Client: The target is the Streptomyces toxin Doc: MDLHIDIRWLLDRQEELLGKDLGVRDYSGLVAAVARHRVNTPQLDMGTPDAYWRAAALLEQLVLLRPLPARNAYFAYGVAVAYIRASGEEIDDSFELWRDLITDIRALRLTVYDIADRMRSWSSNG

The starting minibinder is: MSEEEIEELVEEVVRQSVENIKVFGITTEKDFRPMLRNVLRSQFKKGALKTREEREEFARKYIKKIRREFERMRQ

Computed backbone of the complex, before any changes:
Amino acid sequence: MDLHIDIRWLLDRQEELLGKDLGVRDYSGLVAAVARHRVNTPQLDMGTPDAYWRAAALLEQLVLLRPLPARNAYFAYGVAVAYIRASGEEIDDSFELWRDLITDIRALRLTVYDIADRMRSWSSNG
Amino acid sequence: MSEEEIEELVEEVVRQSVENIKVFGITTEKDFRPMLRNVLRSQFKKGALKTREEREEFARKYIKKIRREFERMRQ
Repeated sequence: MDLHIDIRWLLDRQEELLGKDLGVRDYSGLVAAVARHRVNTPQLDMGTPDAYWRAAALLEQLVLLRPLPARNAYFAYGVAVAYIRASGEEIDDSFELWRDLITDIRALRLTVYDIADRMRSWSSNG
Repeated sequence: MSEEEIEELVEEVVRQSVENIKVFGITTEKDFRPMLRNVLRSQFKKGALKTREEREEFARKYIKKIRREFERMRQ
């Protein structure tokens, strides 16, 4: 399923995950995440990205750009899980898996494709 | 599971949860219930804590220990 979200959708997830008190430090990080996830042809020779690729784009941008004053990793995790499920797909939401993934993203060890592949591998294992 | 097996599991899972607190930036006790739910789902998928009694025993011990660890991390 090809779900495109916007900044309002992200702010709704922030409220659900973190409550109303935190606010946004830098809206440009939210704009970037929305823009990246909407890309239909990220590489030549590739078809339209699936939900896992689009969630990976959201996750990567939110983790690295840190649009919130705090708790950006938890926010990014919650957004990615919510996006995948809203797209009609399944995802393992175990904190250990996402902690390790986010640690690797912060270390700049993974491309968006690597991130998506890891998420897909969790579903085939469980 | 025996009570001893549940205690060993609690200790291992709390250790992992301390790492989760650090990475996710968990800063309030409000997050302990979502953390517990996540852990219980993960353990159930692994075939552990299948009875209500086992889950309740684990939950009680987990919350007590994670609160203690959280307080230590703040000092």

Consultant: All structures and effects on binding here are computed predictions, not measurements.

Client: What does F24E+N38Q+K45S do to the binder?

Consultant: It is expected to reduce affinity sharply. Originally, F24 on helix 1 nestles among the target's A73, Y74, Y77, F95, W98, R99 and I102. On helix 2, N38 hydrogen-bonds to the target backbone at D93 and F95, and K45 pairs with target D92. The mutant has no reliable pose. Burying a charge among aromatic rings is probably costly, though the substitutions aren't separated.

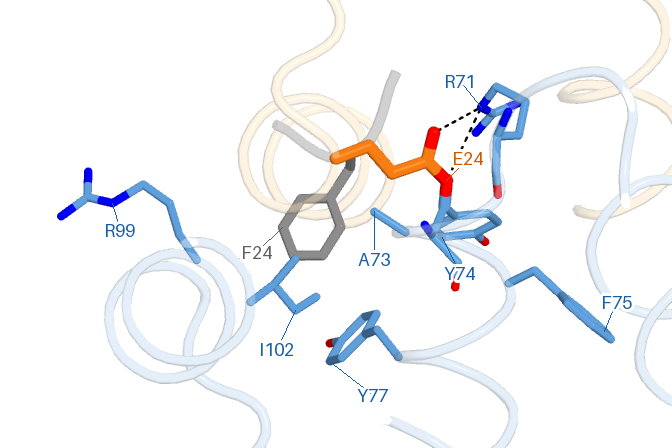
Binder F24E beside target A73, Y74 and Y77, with the old side chain gray, the new orange and target residues blue. Dashes in these pictures mark polar contacts in a single prediction; only those that persist from model to model count as bonds in the text.

Client: And N20R+M35I+R41L?

Consultant: Predicted binding is greatly reduced, with no convincing placement. In the starting design, N20 hydrogen-bonds to target R99, M35 rests against target F95, and R41 forms a salt bridge with target D93. Arginine at 20 may repel R99, and leucine cannot keep that bridge.

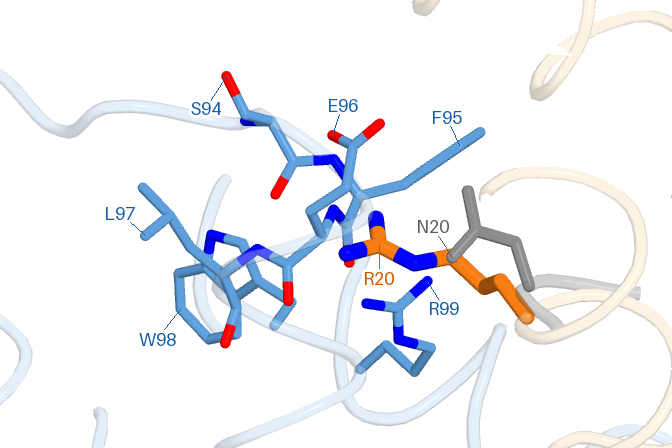
N20R, overlaid on the earlier pose, near target F95 and R99.

Client: What about V23I+D31E, one on each helix?

Consultant: This is predicted to boost binding strongly, making it the best design so far. I23 keeps the contact with target R99 and adds a backbone hydrogen bond to R106. The longer E31 retains the salt bridge to target R71 while reaching L18 and Y74. Binder F24 and I26 also gain contacts with Y74, although K45 loses its bridge. Neither substitution can take sole credit.

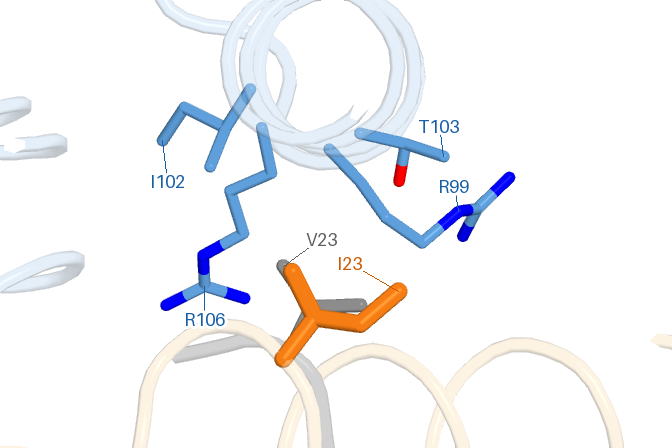
V23I near target R99, I102 and R106.

Client: Building on that, Q16G+I23L+K30R?

Consultant: The predicted effect is strongly negative. G16 on helix 1 keeps a backbone hydrogen bond to target R99, and L23 touches target A73, R99 and I102. However, R30 on helix 2 gives up lysine's contacts with target L17, L18 and G19, and binder F24 trades several contacts for others. Which change matters most is unclear.

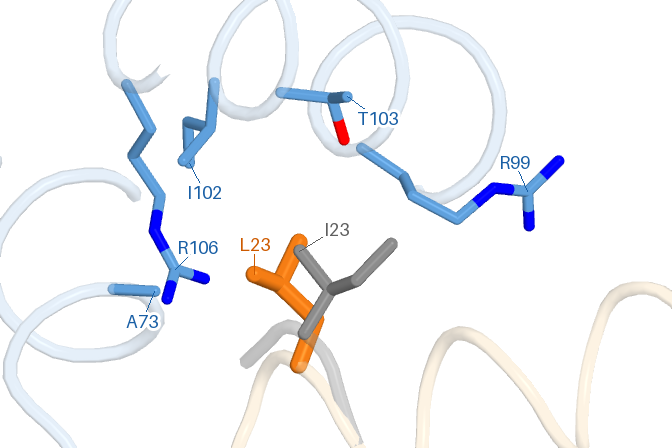
I23L near target A73, R99 and I102.

Client: How does E31D+P34A fare, on helix 2?

Consultant: Predicted binding is improved, and both substitutions carry forward. The restored D31 keeps only the bridge to target R71. P34 grazes target Y74, whereas alanine makes no lasting contact. Binder F24 and G25 gain backbone hydrogen bonds to R71, while those to target Y74 and R106 disappear. Removing proline may relax the helix, but that is an inference.

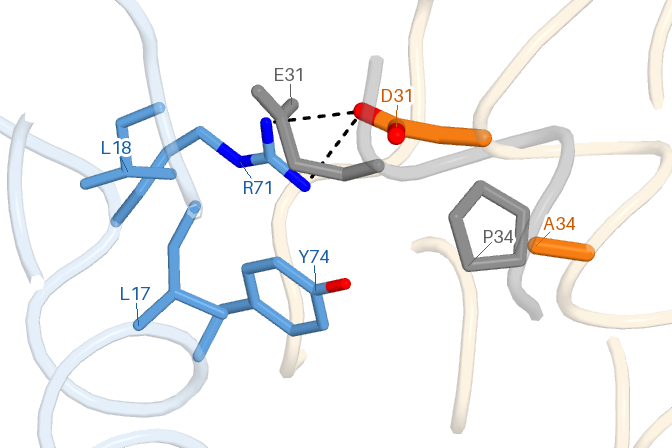
E31D+P34A near target L18, R71 and Y74.

Client: What happens with I26D+S42D?

Consultant: It is expected to hurt badly, and no dependable pose emerges. Beforehand, I26 in the binder's loop lightly brushes target R71 and F95, and S42 on helix 2 hydrogen-bonds to target S94. Aspartate might unsettle the loop at 26, or repel target E96 from position 42.

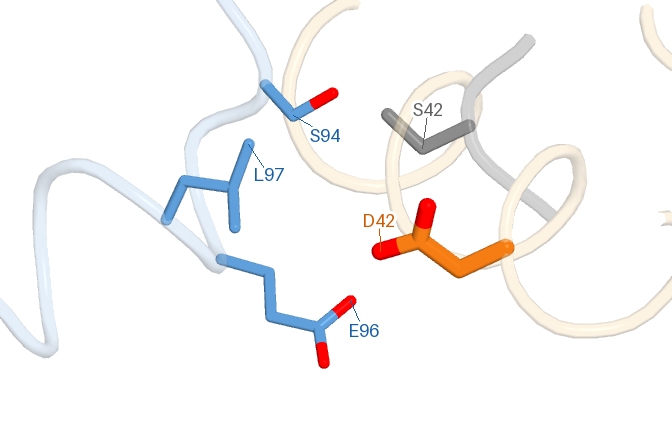
S42D, overlaid on the earlier pose, near target S94 and E96.

Client: And F24Y+I26T?

Consultant: Predicted binding is much reduced, leaving the complex uncertain. F24 sits in a largely nonpolar target pocket including Y74, Y77 and F95, where tyrosine's hydroxyl may lack room or a partner. Threonine also makes the loop more polar, so either could be responsible.

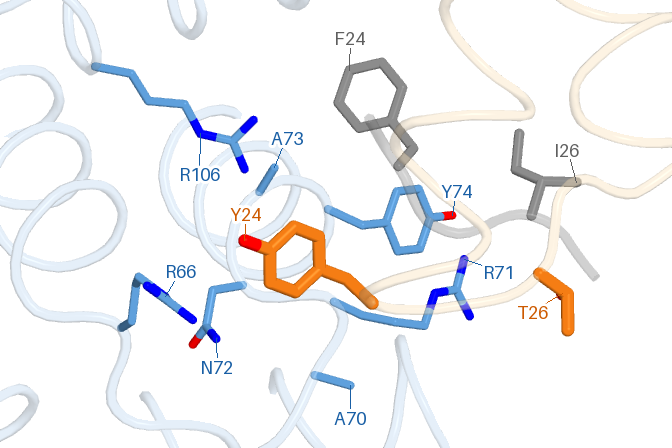
F24Y+I26T, overlaid on the earlier pose, near target R71, A73 and Y74.

Client: What of R41K+Q43N, on helix 2?

Consultant: Predicted binding is essentially unchanged, so neither is kept. Lysine preserves the salt bridge to target D93, suggesting that either positive side chain serves. Shortening Q43 removes only a glancing contact with target E96.

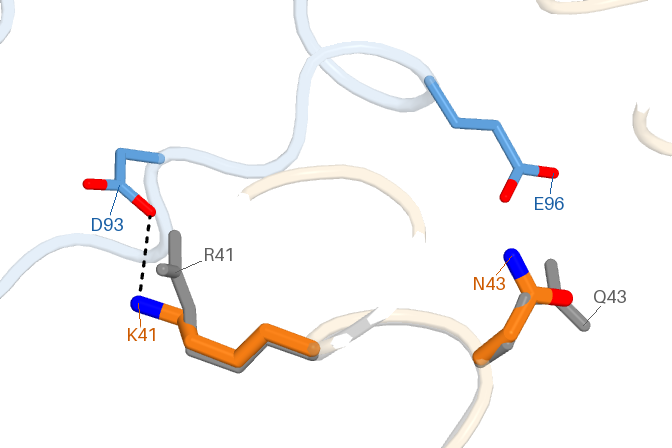
R41K+Q43N near target D93 and E96.

Client: How about Q16G+N20D+I23L, on helix 1?

Consultant: This mutant is expected to enhance affinity and becomes the best design so far. D20 turns a hydrogen bond with target R99 into a salt bridge, still lying against F95. G16 keeps its backbone bond, and L23 adds target A73 and I102, although F24 loses target Y77, W98 and R99. Q16G and I23L also appear in the unfavorable mutant with K30R, so gaining D20 or retaining K30 may make the difference, though the backgrounds differ too.

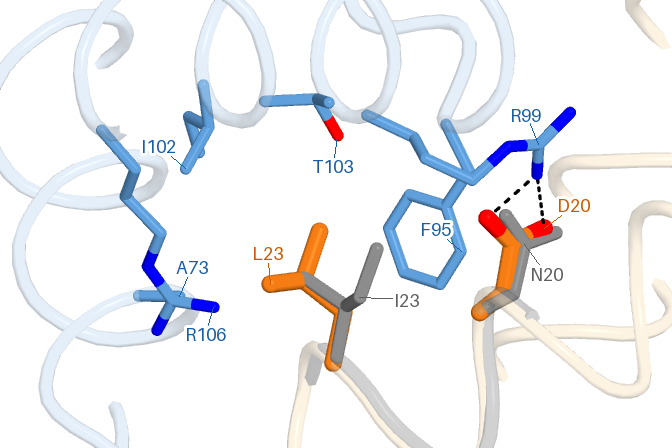
N20D+I23L near target A73, F95, R99 and I102.

Client: From there, F24M+Q43L?

Consultant: It is predicted to diminish binding severely, with no trustworthy pose. Flexible methionine may fit target A73, Y74 and F95 less well than a flat ring does. Q43 only skims target E96, making F24M the likelier cause, though this is unproven.

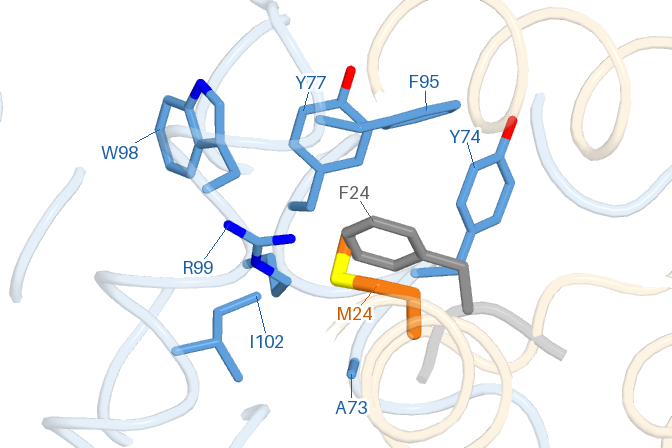
F24M among target A73, Y74 and F95.

Client: And S17E+L23E+F24Y?

Consultant: The predicted effect is heavily negative, and the binder cannot be placed reliably. S17 on helix 1 hardly meets target R99, but L23 lies against target A73 and I102, nonpolar partners ill suited to glutamate. Tyrosine at 24 is again suspect, without being isolated.

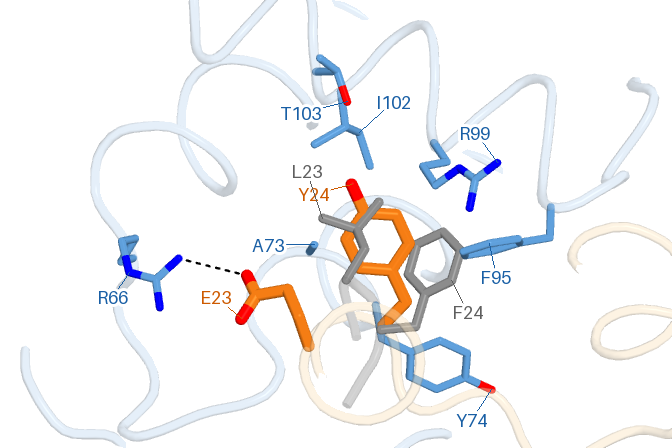
L23E+F24Y near target A73, Y74, F95 and I102.

Client: What does I26D+N38T do?

Consultant: It is expected to reduce affinity greatly, with no clear binding mode. N38 grips the target backbone at D93 and F95 and leans on S94. Shorter, branched threonine probably cannot reproduce those bonds, and the binder's loop again loses its hydrophobic isoleucine.

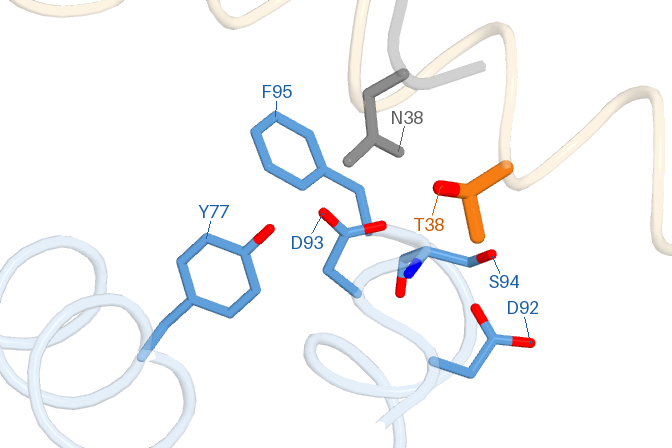
N38T, overlaid on the earlier pose, near target D93, S94 and F95.

Client: And G16E+S17D?

Consultant: Predicted binding is sharply reduced. E16 loses glycine's backbone bond to target R99 and brings a negative charge close to target E96, while D17 makes no stable contact. Repulsion is a plausible cause, so an acid near R99 seems to need precise placement.

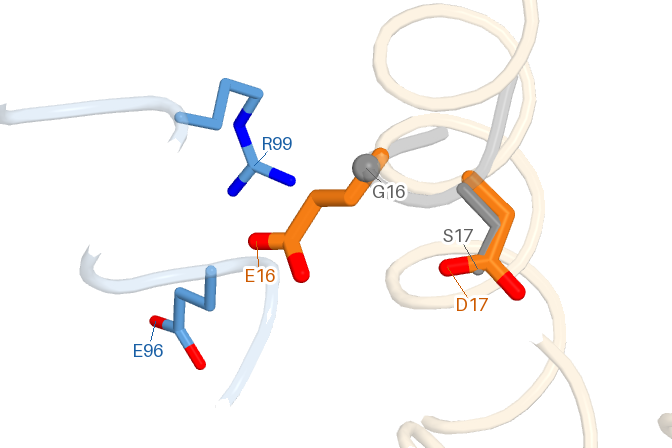
G16E+S17D near target E96 and R99.

Client: What about E19Q+I26Q?

Consultant: This is expected to hurt considerably, leaving no credible pose. E19 on helix 1 only grazes target R99, as I26 does target R71 and F95, so direct contacts don't explain it. Every mutant with a polar residue at 26 fares poorly, hinting that isoleucine supports the loop, although each carries another substitution.

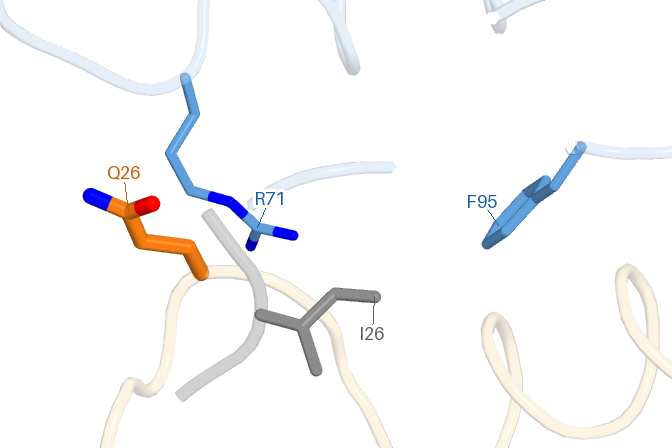
I26Q, overlaid on the earlier pose, near target R71 and F95.

Client: How does D20A+D31G fare?

Consultant: It is predicted to diminish binding. The salt bridges to target R99 and R71 both vanish, and A20 scarcely reaches target F95. Binder F24 regains target W98, apparently too little to compensate.

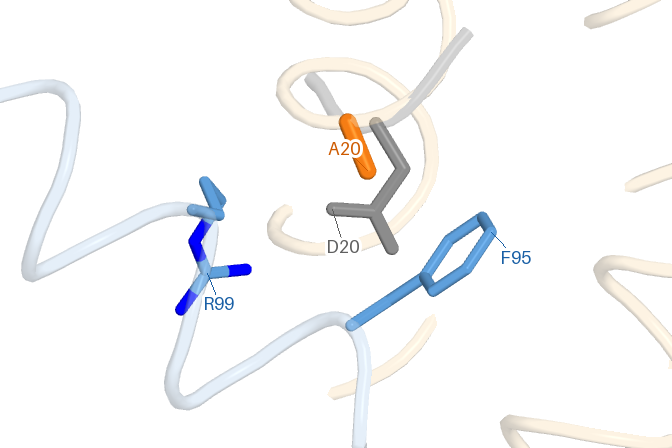
D20A near target F95 and R99.

Client: And E19Q+R41L+K45Y?

Consultant: The predicted effect is negative. Q19 settles against target R99, but L41 and Y45 forfeit the salt bridges that R41 and K45 make with target D93 and D92, and S42 loses its bond to target S94. This acidic loop seems to prefer positive partners.

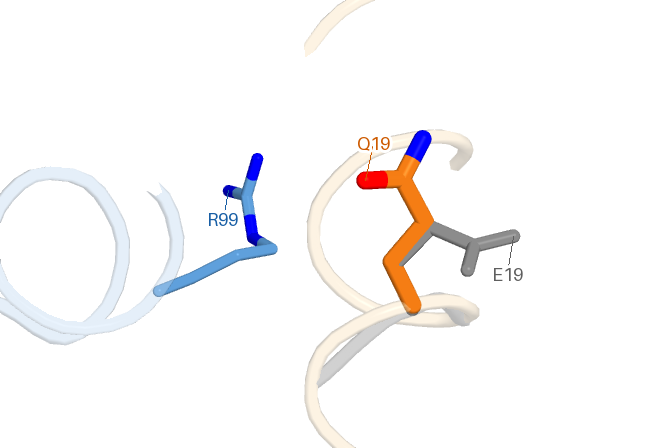
E19Q beside target R99.

Client: Which design is best overall?

Consultant: The one carrying Q16G+N20D+V23L+P34A relative to the start. Its predicted binding is greatly improved, and its interface is modelled with confidence: MSEEEIEELVEEVVRGSVEDIKLFGITTEKDFRAMLRNVLRSQFKKGALKTREEREEFARKYIKKIRREFERMRQ

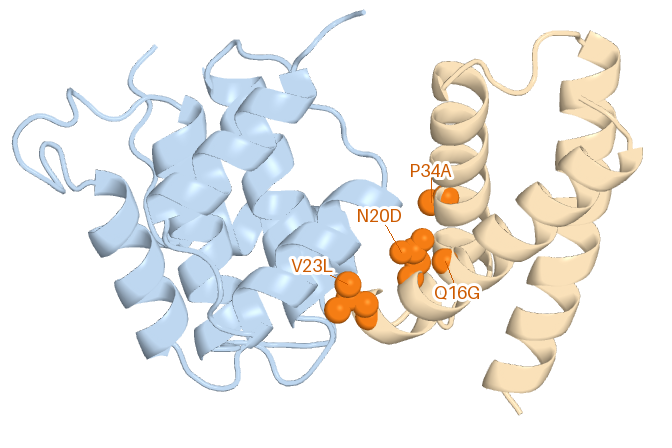
The final complex, with the target pale blue, the binder pale orange and side chains that differ from the start as orange spheres.

Client: What does this target want from a binder?

Consultant: The predictions favor a hydrophobic center: binder L23 against target A73 and I102, phenylalanine at 24 against A73, Y74 and F95, and methionine at 35 against F95. Around it they favor matched charges, with binder acids at 20 and 31 facing target R99 and R71, and positive side chains at 41, 45 and 46 facing target D93, D92 and E96. Binder N38 and S42 supply neutral hydrogen bonds, while the backbone at 16, 24 and 25 engages the target's arginines.

Because the substitutions come in groups, individual preferences remain inferences. Still, the predictions argue against replacing binder F24, making 23 or 26 polar, putting acids at 16 or 42 near target E96, or stripping away the salt bridges.